# Sequence variants of a minibinder against a Cytophagales response regulator

The target is a response regulator receiver domain-containing protein from Cytophagales.

Target sequence: MDSKAMTPTIMLVDDSSICNLIMRKGLSQLPISADIHDFTDPVYAFSQLTVLQPTLIFLDLNMPELDGWGFLERMRETDQHHRVIILTSSTSAIDRARCNEFSNILSYQTKPVTRSFLDSLPQFLQPRP

Starting minibinder sequence: MSFFEIFERARKDAERHRGEIPALAEWYAEELGAEREARRRVRAIEKTEDIGEFLRRARALFEWLDEKARERQ

Backbone model:
């Protein structure tokens, strides 16, 4: 397997195109090359999971048609366990506690993204053994 | 895409991006080594409740940051 096959594939799923652009900008400043696909339509994004097989999904909770919890439930129903970081404006303790229902959620991060969070991203993108 | 271009897009739905806009400006200032010079303006924007004034102040800050970027590049 060549070095391109080890390049992480990242999905950014947020109905706000600006939040996706901010994340893409932040990722572009890291010393890690990634194949980034951003989506404002969560239903379409979900349909792409099989094709893209993402290393990591950044997932907003509050989206029309299919909210982040619905996205996660569909993943579970279809036996898809891609790693997810929640990135959302919700500061709800109920939302944070609900993350325990899903074993593939790595972290719960509130918007706006911080410099500290951006600096932490390489630890989530490291190649798996 | 530049910080200013991202701000211009965020401005079109500013209520949704109230938190992102000043954070983006703070990040931009940090990239330029101008975070101390920008801090009061970033804080003022964060505290602005009127959306029109919020956007006017934010735009002024991003324009100022763009000028700083041109001086350093």
């Amino acid at each position: 397997m060549d070095s391109k096959a080890m390049t992480p594939t990242i999905m950014l799923v947020d109905d706000s195109s600006i939040c996706n652009l901010i994340m893409r900008k932040g990722l572009s400043q890291l010393p890690i090359s990634a194949d980034i696909h951003d989506f404002t339509d969560p239903v379409y994004a979900f349909s792409q999971l099989t094709v893209l097989q993402p290393t990591l999904i950044f997932l907003d909770l509050n989206m029309p048609e299919l909210d982040g919890w619905g996205f996660l439930e569909r993943m579970r129903e279809t036996d898809q366990h891609h790693r997810v970081i929640i990135l959302t404006s919700s500061t709800s303790a109920i939302d944070r506690a609900r993350c325990n229902e899903f074993s593939n959620i790595l972290s719960y991060q509130t918007k706006p993204v911080t410099r500290s969070f951006l600096d932490s991203l390489p630890q989530f993108l490291q190649p798996r053994p | 895409m530049s910080f200013f271009e991202i701000f211009e897009r965020a401005r079109k739905d500013a209520e949704r991006h109230r938190g992102e806009i000043p954070a983006l400006a703070e990040w931009y200032a940090e990239e330029l080594g101008a975070e101390r010079e920008a801090r009061r303006r970033v804080r003022a924007i964060e505290k602005t409740e009127d959306i029109g004034e919020f956007l006017r102040r934010a735009r002024a800050l991003f324009e100022w940051l763009d000028e700083k970027a041109r001086e350093r590049q």

All structures and substitution effects are inferred from computer predictions of the interface, not measured.

## Round 1: E20H, L24Y and E31K

Q: How do three substitutions in the binder's second helix compare with the starting design?

A: Predicted affinity is lower. Originally, Glu20 rests against target Cys19 and Ile22, Leu24 grazes target Ile22, and Glu31 brushes target Gln29 and Arg115. The variant cannot be placed reliably, and no single substitution can be blamed. The starting design remains the template, meaning the best design so far and the basis for the next round.

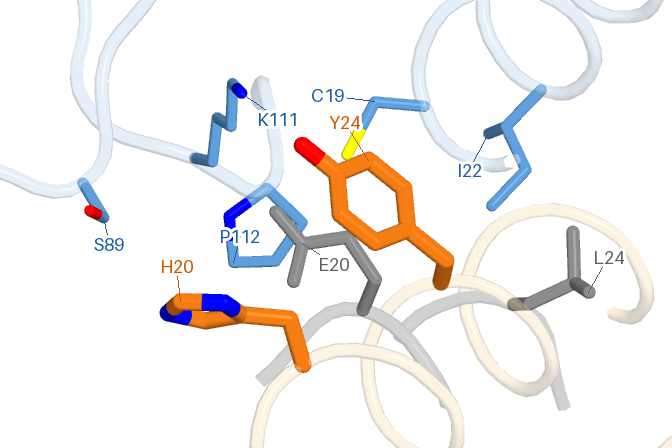
E20H and L24Y near target Cys19, Ile22 and Pro112, with old side chains in gray, new ones in orange and target residues in blue. Here and below, any dashes link polar atoms that lie close in one sampled model; the discussion ignores those that don't recur across predictions.

## Round 2: I6L

Q: What does I6L do in the binder's first helix?

A: It brings a predicted loss. Ile6 lies against target Lys25, whose long carbon chain offers a nonpolar surface. Leucine branches at a different point and may fit less well, though its binding position is uncertain.

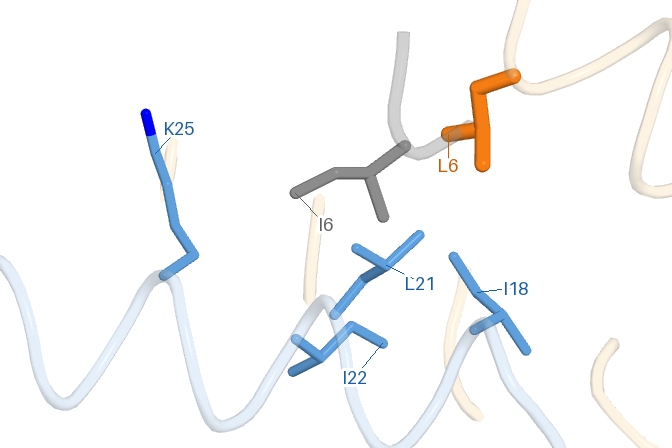
I6L, overlaid on the template's pose, near target Ile18, Leu21, Ile22 and Lys25.

## Round 3: F3I

Q: What happens when binder Phe3 becomes isoleucine?

A: Predicted affinity is much lower. Phe3 also leans on target Lys25, and with isoleucine no dependable complex emerges. A flat ring may cover the lysine better than a short, branched side chain can.

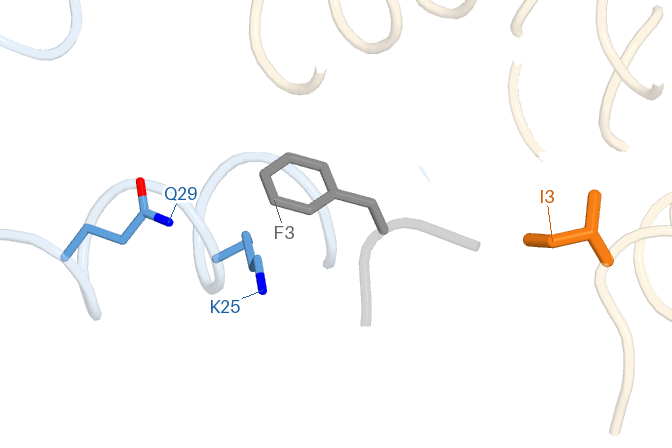
F3I, superimposed on the template's pose, beside target Lys25 and Gln29.

## Round 4: F3Y, E49K and A58N

Q: How does the binder fare with F3Y, E49K in a loop and A58N in the fourth helix?

A: The combination is predicted to be very damaging, and its placement is unclear. Of the replaced residues, only Phe3 steadily touches the target, at Lys25. Tyrosine's hydroxyl might be unwelcome there, but the other substitutions could also disturb the binder.

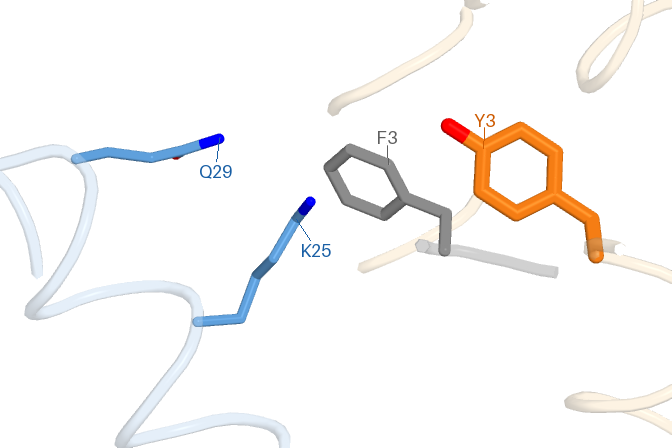
F3Y, laid onto the template's pose, with target Lys25 and Gln29.

## Round 5: F3L

Q: What about leucine at binder position 3?

A: Predicted affinity falls, though less than with isoleucine. The model cannot say whether leucine retains Phe3's contact with target Lys25, but hydrophobicity alone seems insufficient here.

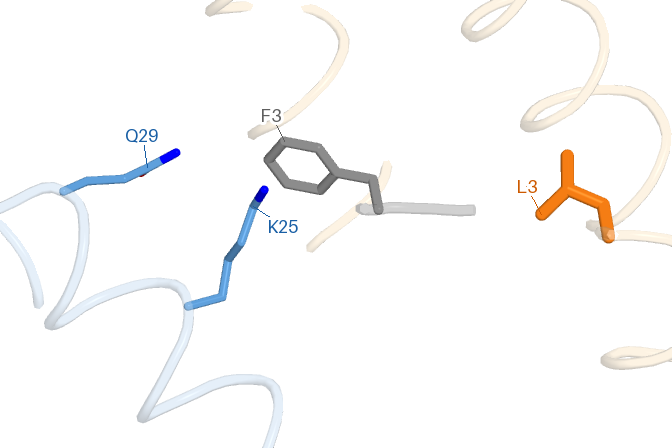
F3L, overlaid on the template's pose, near target Lys25 and Gln29.

## Round 6: I6Y, R9L and E20Q

Q: What follows from I6Y and R9L in the binder's first helix, plus E20Q in the second?

A: The result is a predicted loss. In the template, Ile6 meets target Lys25, Arg9 skims target Ile18 and Leu21, and Glu20 meets target Cys19 and Ile22. The variant's contacts are uncertain, and the three effects cannot be separated.

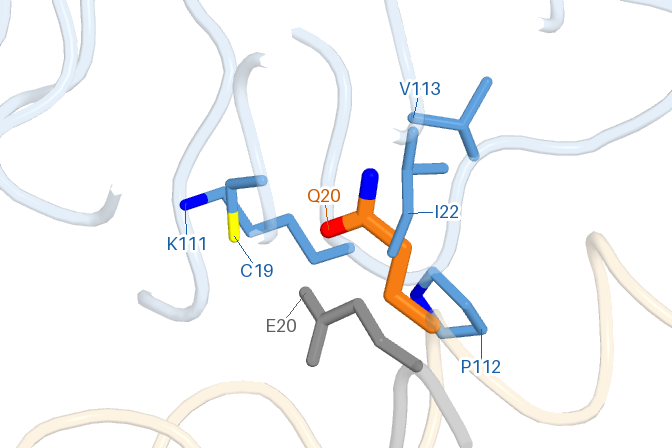
E20Q among target Cys19, Ile22, Lys111, Pro112 and Val113.

## Round 7: E31Q

Q: Does swapping binder Glu31 for neutral glutamine matter?

A: Yes, the predicted loss is large. Glu31 only brushes target Gln29 and Arg115, yet the variant has no well-defined binding position. Attraction to the positive arginine may contribute, but such light contacts do not explain the size of the effect.

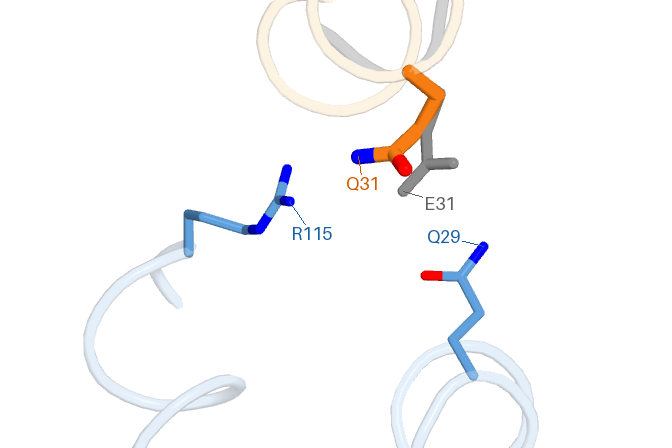
E31Q, superimposed on the template's pose, near target Gln29 and Arg115.

## Round 8: M1F, F3G and E31L

Q: How do M1F and F3G, near the binder's N-terminus, combine with E31L?

A: Predicted affinity drops sharply. The template's Met1 touches target Leu21 and makes a backbone hydrogen bond to target Lys25. The variant, which cannot be positioned reliably, also lacks Phe3's ring and Glu31's charge. Both positions are sensitive on their own, so either could contribute.

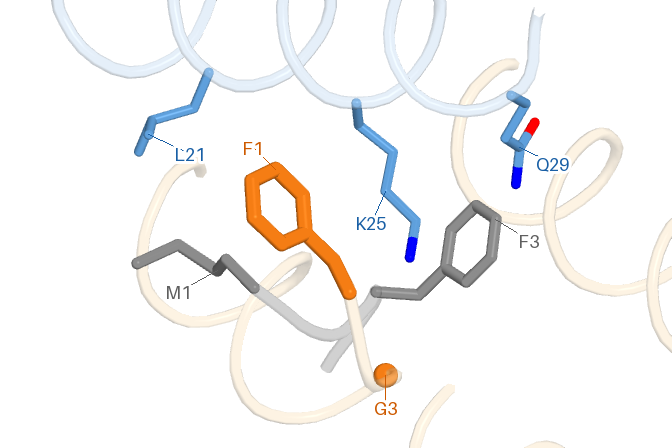
M1F and F3G, laid onto the template's pose, with target Leu21, Lys25 and Gln29.

## Round 9: R9L

Q: What does R9L do to the binder by itself?

A: Predicted affinity is higher. Where Arg9 only skims target Ile18 and Leu21, Leu9 settles against Ile18, and a nonpolar side chain plausibly suits that oily patch better than a charged one. Nearby, binder Leu24 now presses on target Ile22, while binder Glu20 loses target Cys19.

Its companions in round 6 evidently mask this benefit. R9L enters the template.

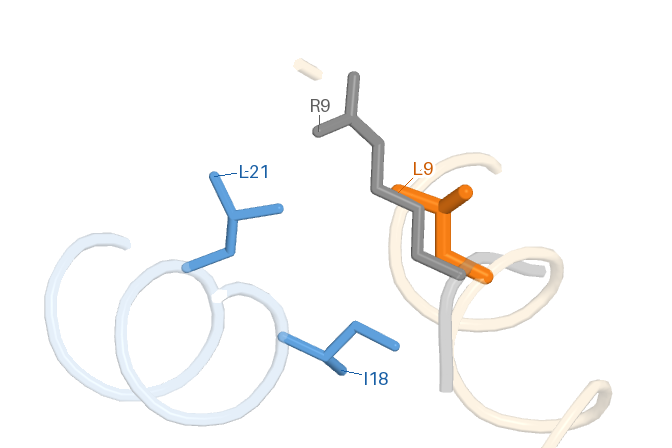
R9L beside target Ile18 and Leu21.

## Round 10: I6L

Q: How does I6L behave now that the binder carries Leu9?

A: It is predicted to be strongly damaging. Ile6 still rests on target Lys25, whereas the leucine variant has no trustworthy placement. Two templates now suggest that side-chain shape matters here, since the two residues are the same size.

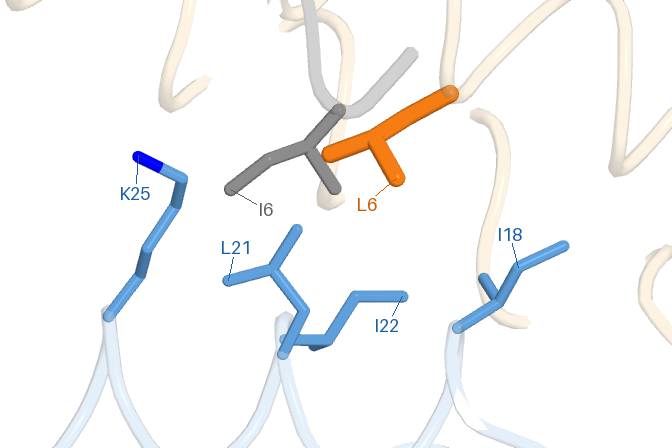
I6L with target Ile18, Leu21, Ile22 and Lys25.

## Round 11: F4M, H17F and E20S

Q: What comes of F4M in the binder's first helix, with H17F and E20S in the second?

A: A large predicted loss follows. Beforehand, His17 contacts target Ile18 and Glu20 contacts target Ile22, while Phe4 has no steady target partner. Afterward, the arrangement is too uncertain to reveal a cause.

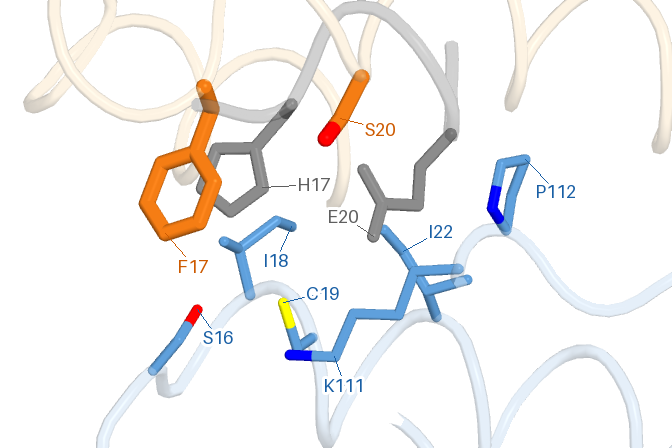
H17F and E20S near target Ile18, Cys19 and Ile22.

## Round 12: A23G, E30R and E31M

Q: How does the binder's second helix respond to these three substitutions?

A: Predicted affinity is far lower, and the new contacts are unresolved. Ala23 sits against target Pro112, Glu30 forms a salt bridge with target Arg115, and Glu31 grazes target Gln29. Arg30 could repel the target's arginine, glycine could loosen the helix, and methionine removes another negative charge. Any of these might contribute.

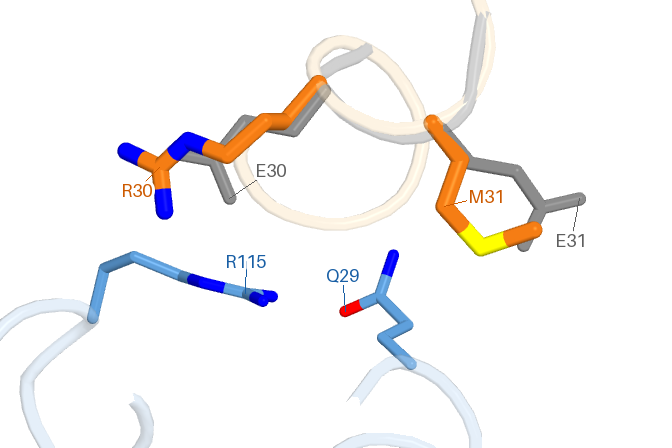
E30R and E31M, overlaid on the template's pose, near target Gln29 and Arg115.

## Round 13: H17F, E20N and A23V

Q: What happens when H17F comes with E20N and A23V in the same binder helix?

A: Together they are predicted to be advantageous. His17 rests only on target Ile18, but Phe17 spans target Ile18, Cys19 and Ile22. Asn20 keeps the contact with target Ile22, Val23 keeps the one with target Pro112, and binder Trp27 gains packing against target Gln29.

Broader nonpolar coverage is a plausible reason, although no substitution is isolated and H17F also features in round 11's predicted loss. All three join the template.

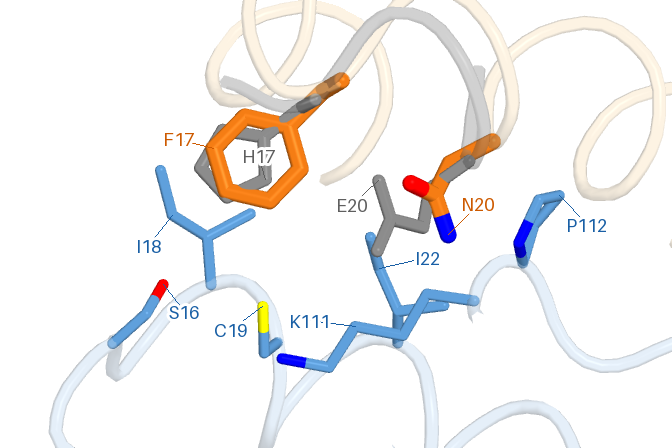
H17F and E20N near target Ile18, Cys19 and Ile22.

## Round 14: V23I

Q: What is the effect of enlarging binder Val23 to isoleucine?

A: It gives a predicted gain and is carried forward. Both residues lie against target Pro112, and the extra carbon may fit the proline ring more snugly. However, binder Leu24 loses its packing with target Ile22, as does binder Trp27 with target Val113, so contacts alone do not explain the result.

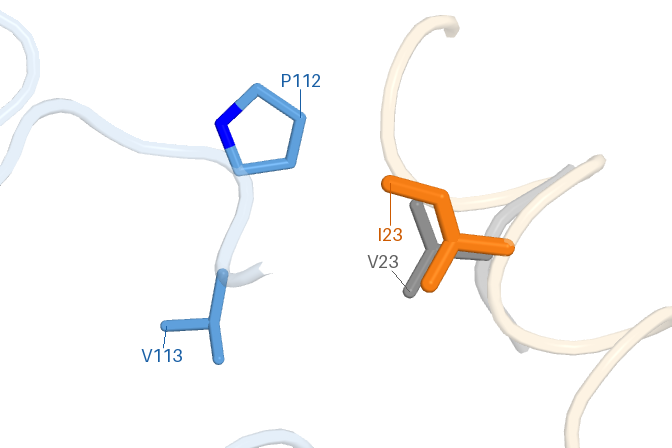
V23I beside target Pro112 and Val113.

## Round 15: E71R

Q: Does reversing the charge at position 71, in the binder's fourth helix, make a difference?

A: It is predicted to be tolerated, with essentially no change. Neither glutamate nor arginine steadily touches the target here, although binder Trp27 regains target Val113. The template keeps Glu71.

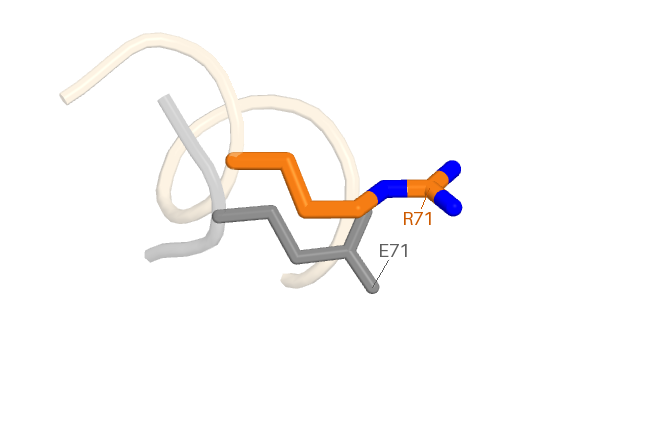
E71R, with no target residue near enough to draw.

## Round 16: F3W

Q: How does tryptophan compare with phenylalanine at binder position 3?

A: Predicted affinity is lower. Trp3 preserves the contact with target Lys25 and adds target Gln29, while binder Trp27 picks up target Val113. The extra contacts do not account for the decline; perhaps the larger ring fits awkwardly. Phe3 stays.

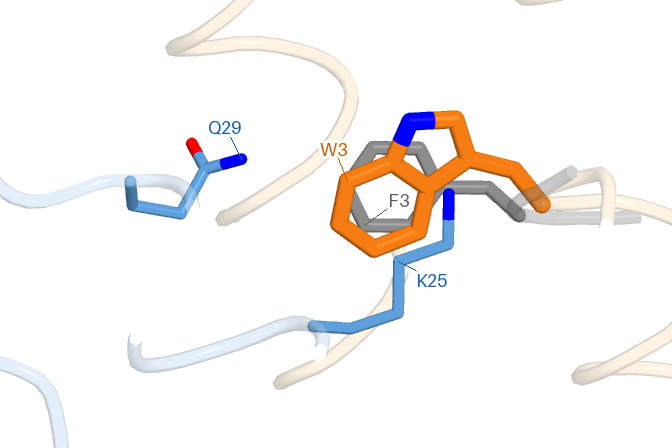
F3W beside target Lys25 and Gln29.

## The final design: R9L, H17F, E20N and A23I

The round 14 design ranks best overall, with much higher predicted affinity than the start and a confidently modelled interface.

Final sequence: MSFFEIFELARKDAERFRGNIPILAEWYAEELGAEREARRRVRAIEKTEDIGEFLRRARALFEWLDEKARERQ

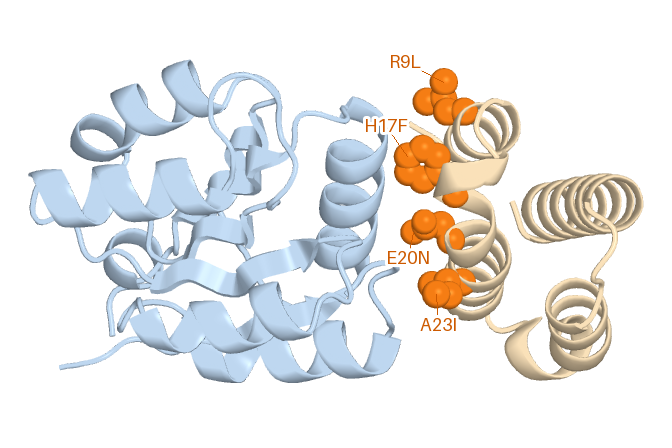
The whole final complex, with the target in pale blue, the binder in pale orange and side chains that differ from the start as orange spheres.

## What this target wants from a binder

The predictions favor nonpolar coverage of target Ile18, Cys19, Ile22 and Pro112. Binder Leu9 and Ile23 are each supported by a single substitution, while Phe17 and the polar Asn20 are supported only as part of a group. Binder Trp27, never varied, lies against target Ile22, Gly26 and Leu118.

Around target Lys25, the predictions favor specific shapes: phenylalanine at binder position 3 and isoleucine at 6, alongside Met1's backbone hydrogen bond. They also favor glutamates at binder positions 30 and 31, which in the final design make a salt bridge to target Arg115 and a hydrogen bond to target Gln29, respectively.

The changes to avoid, on these predictions, are removing those negative charges, especially at position 31, and replacing binder Phe3 or Ile6, even with similar residues.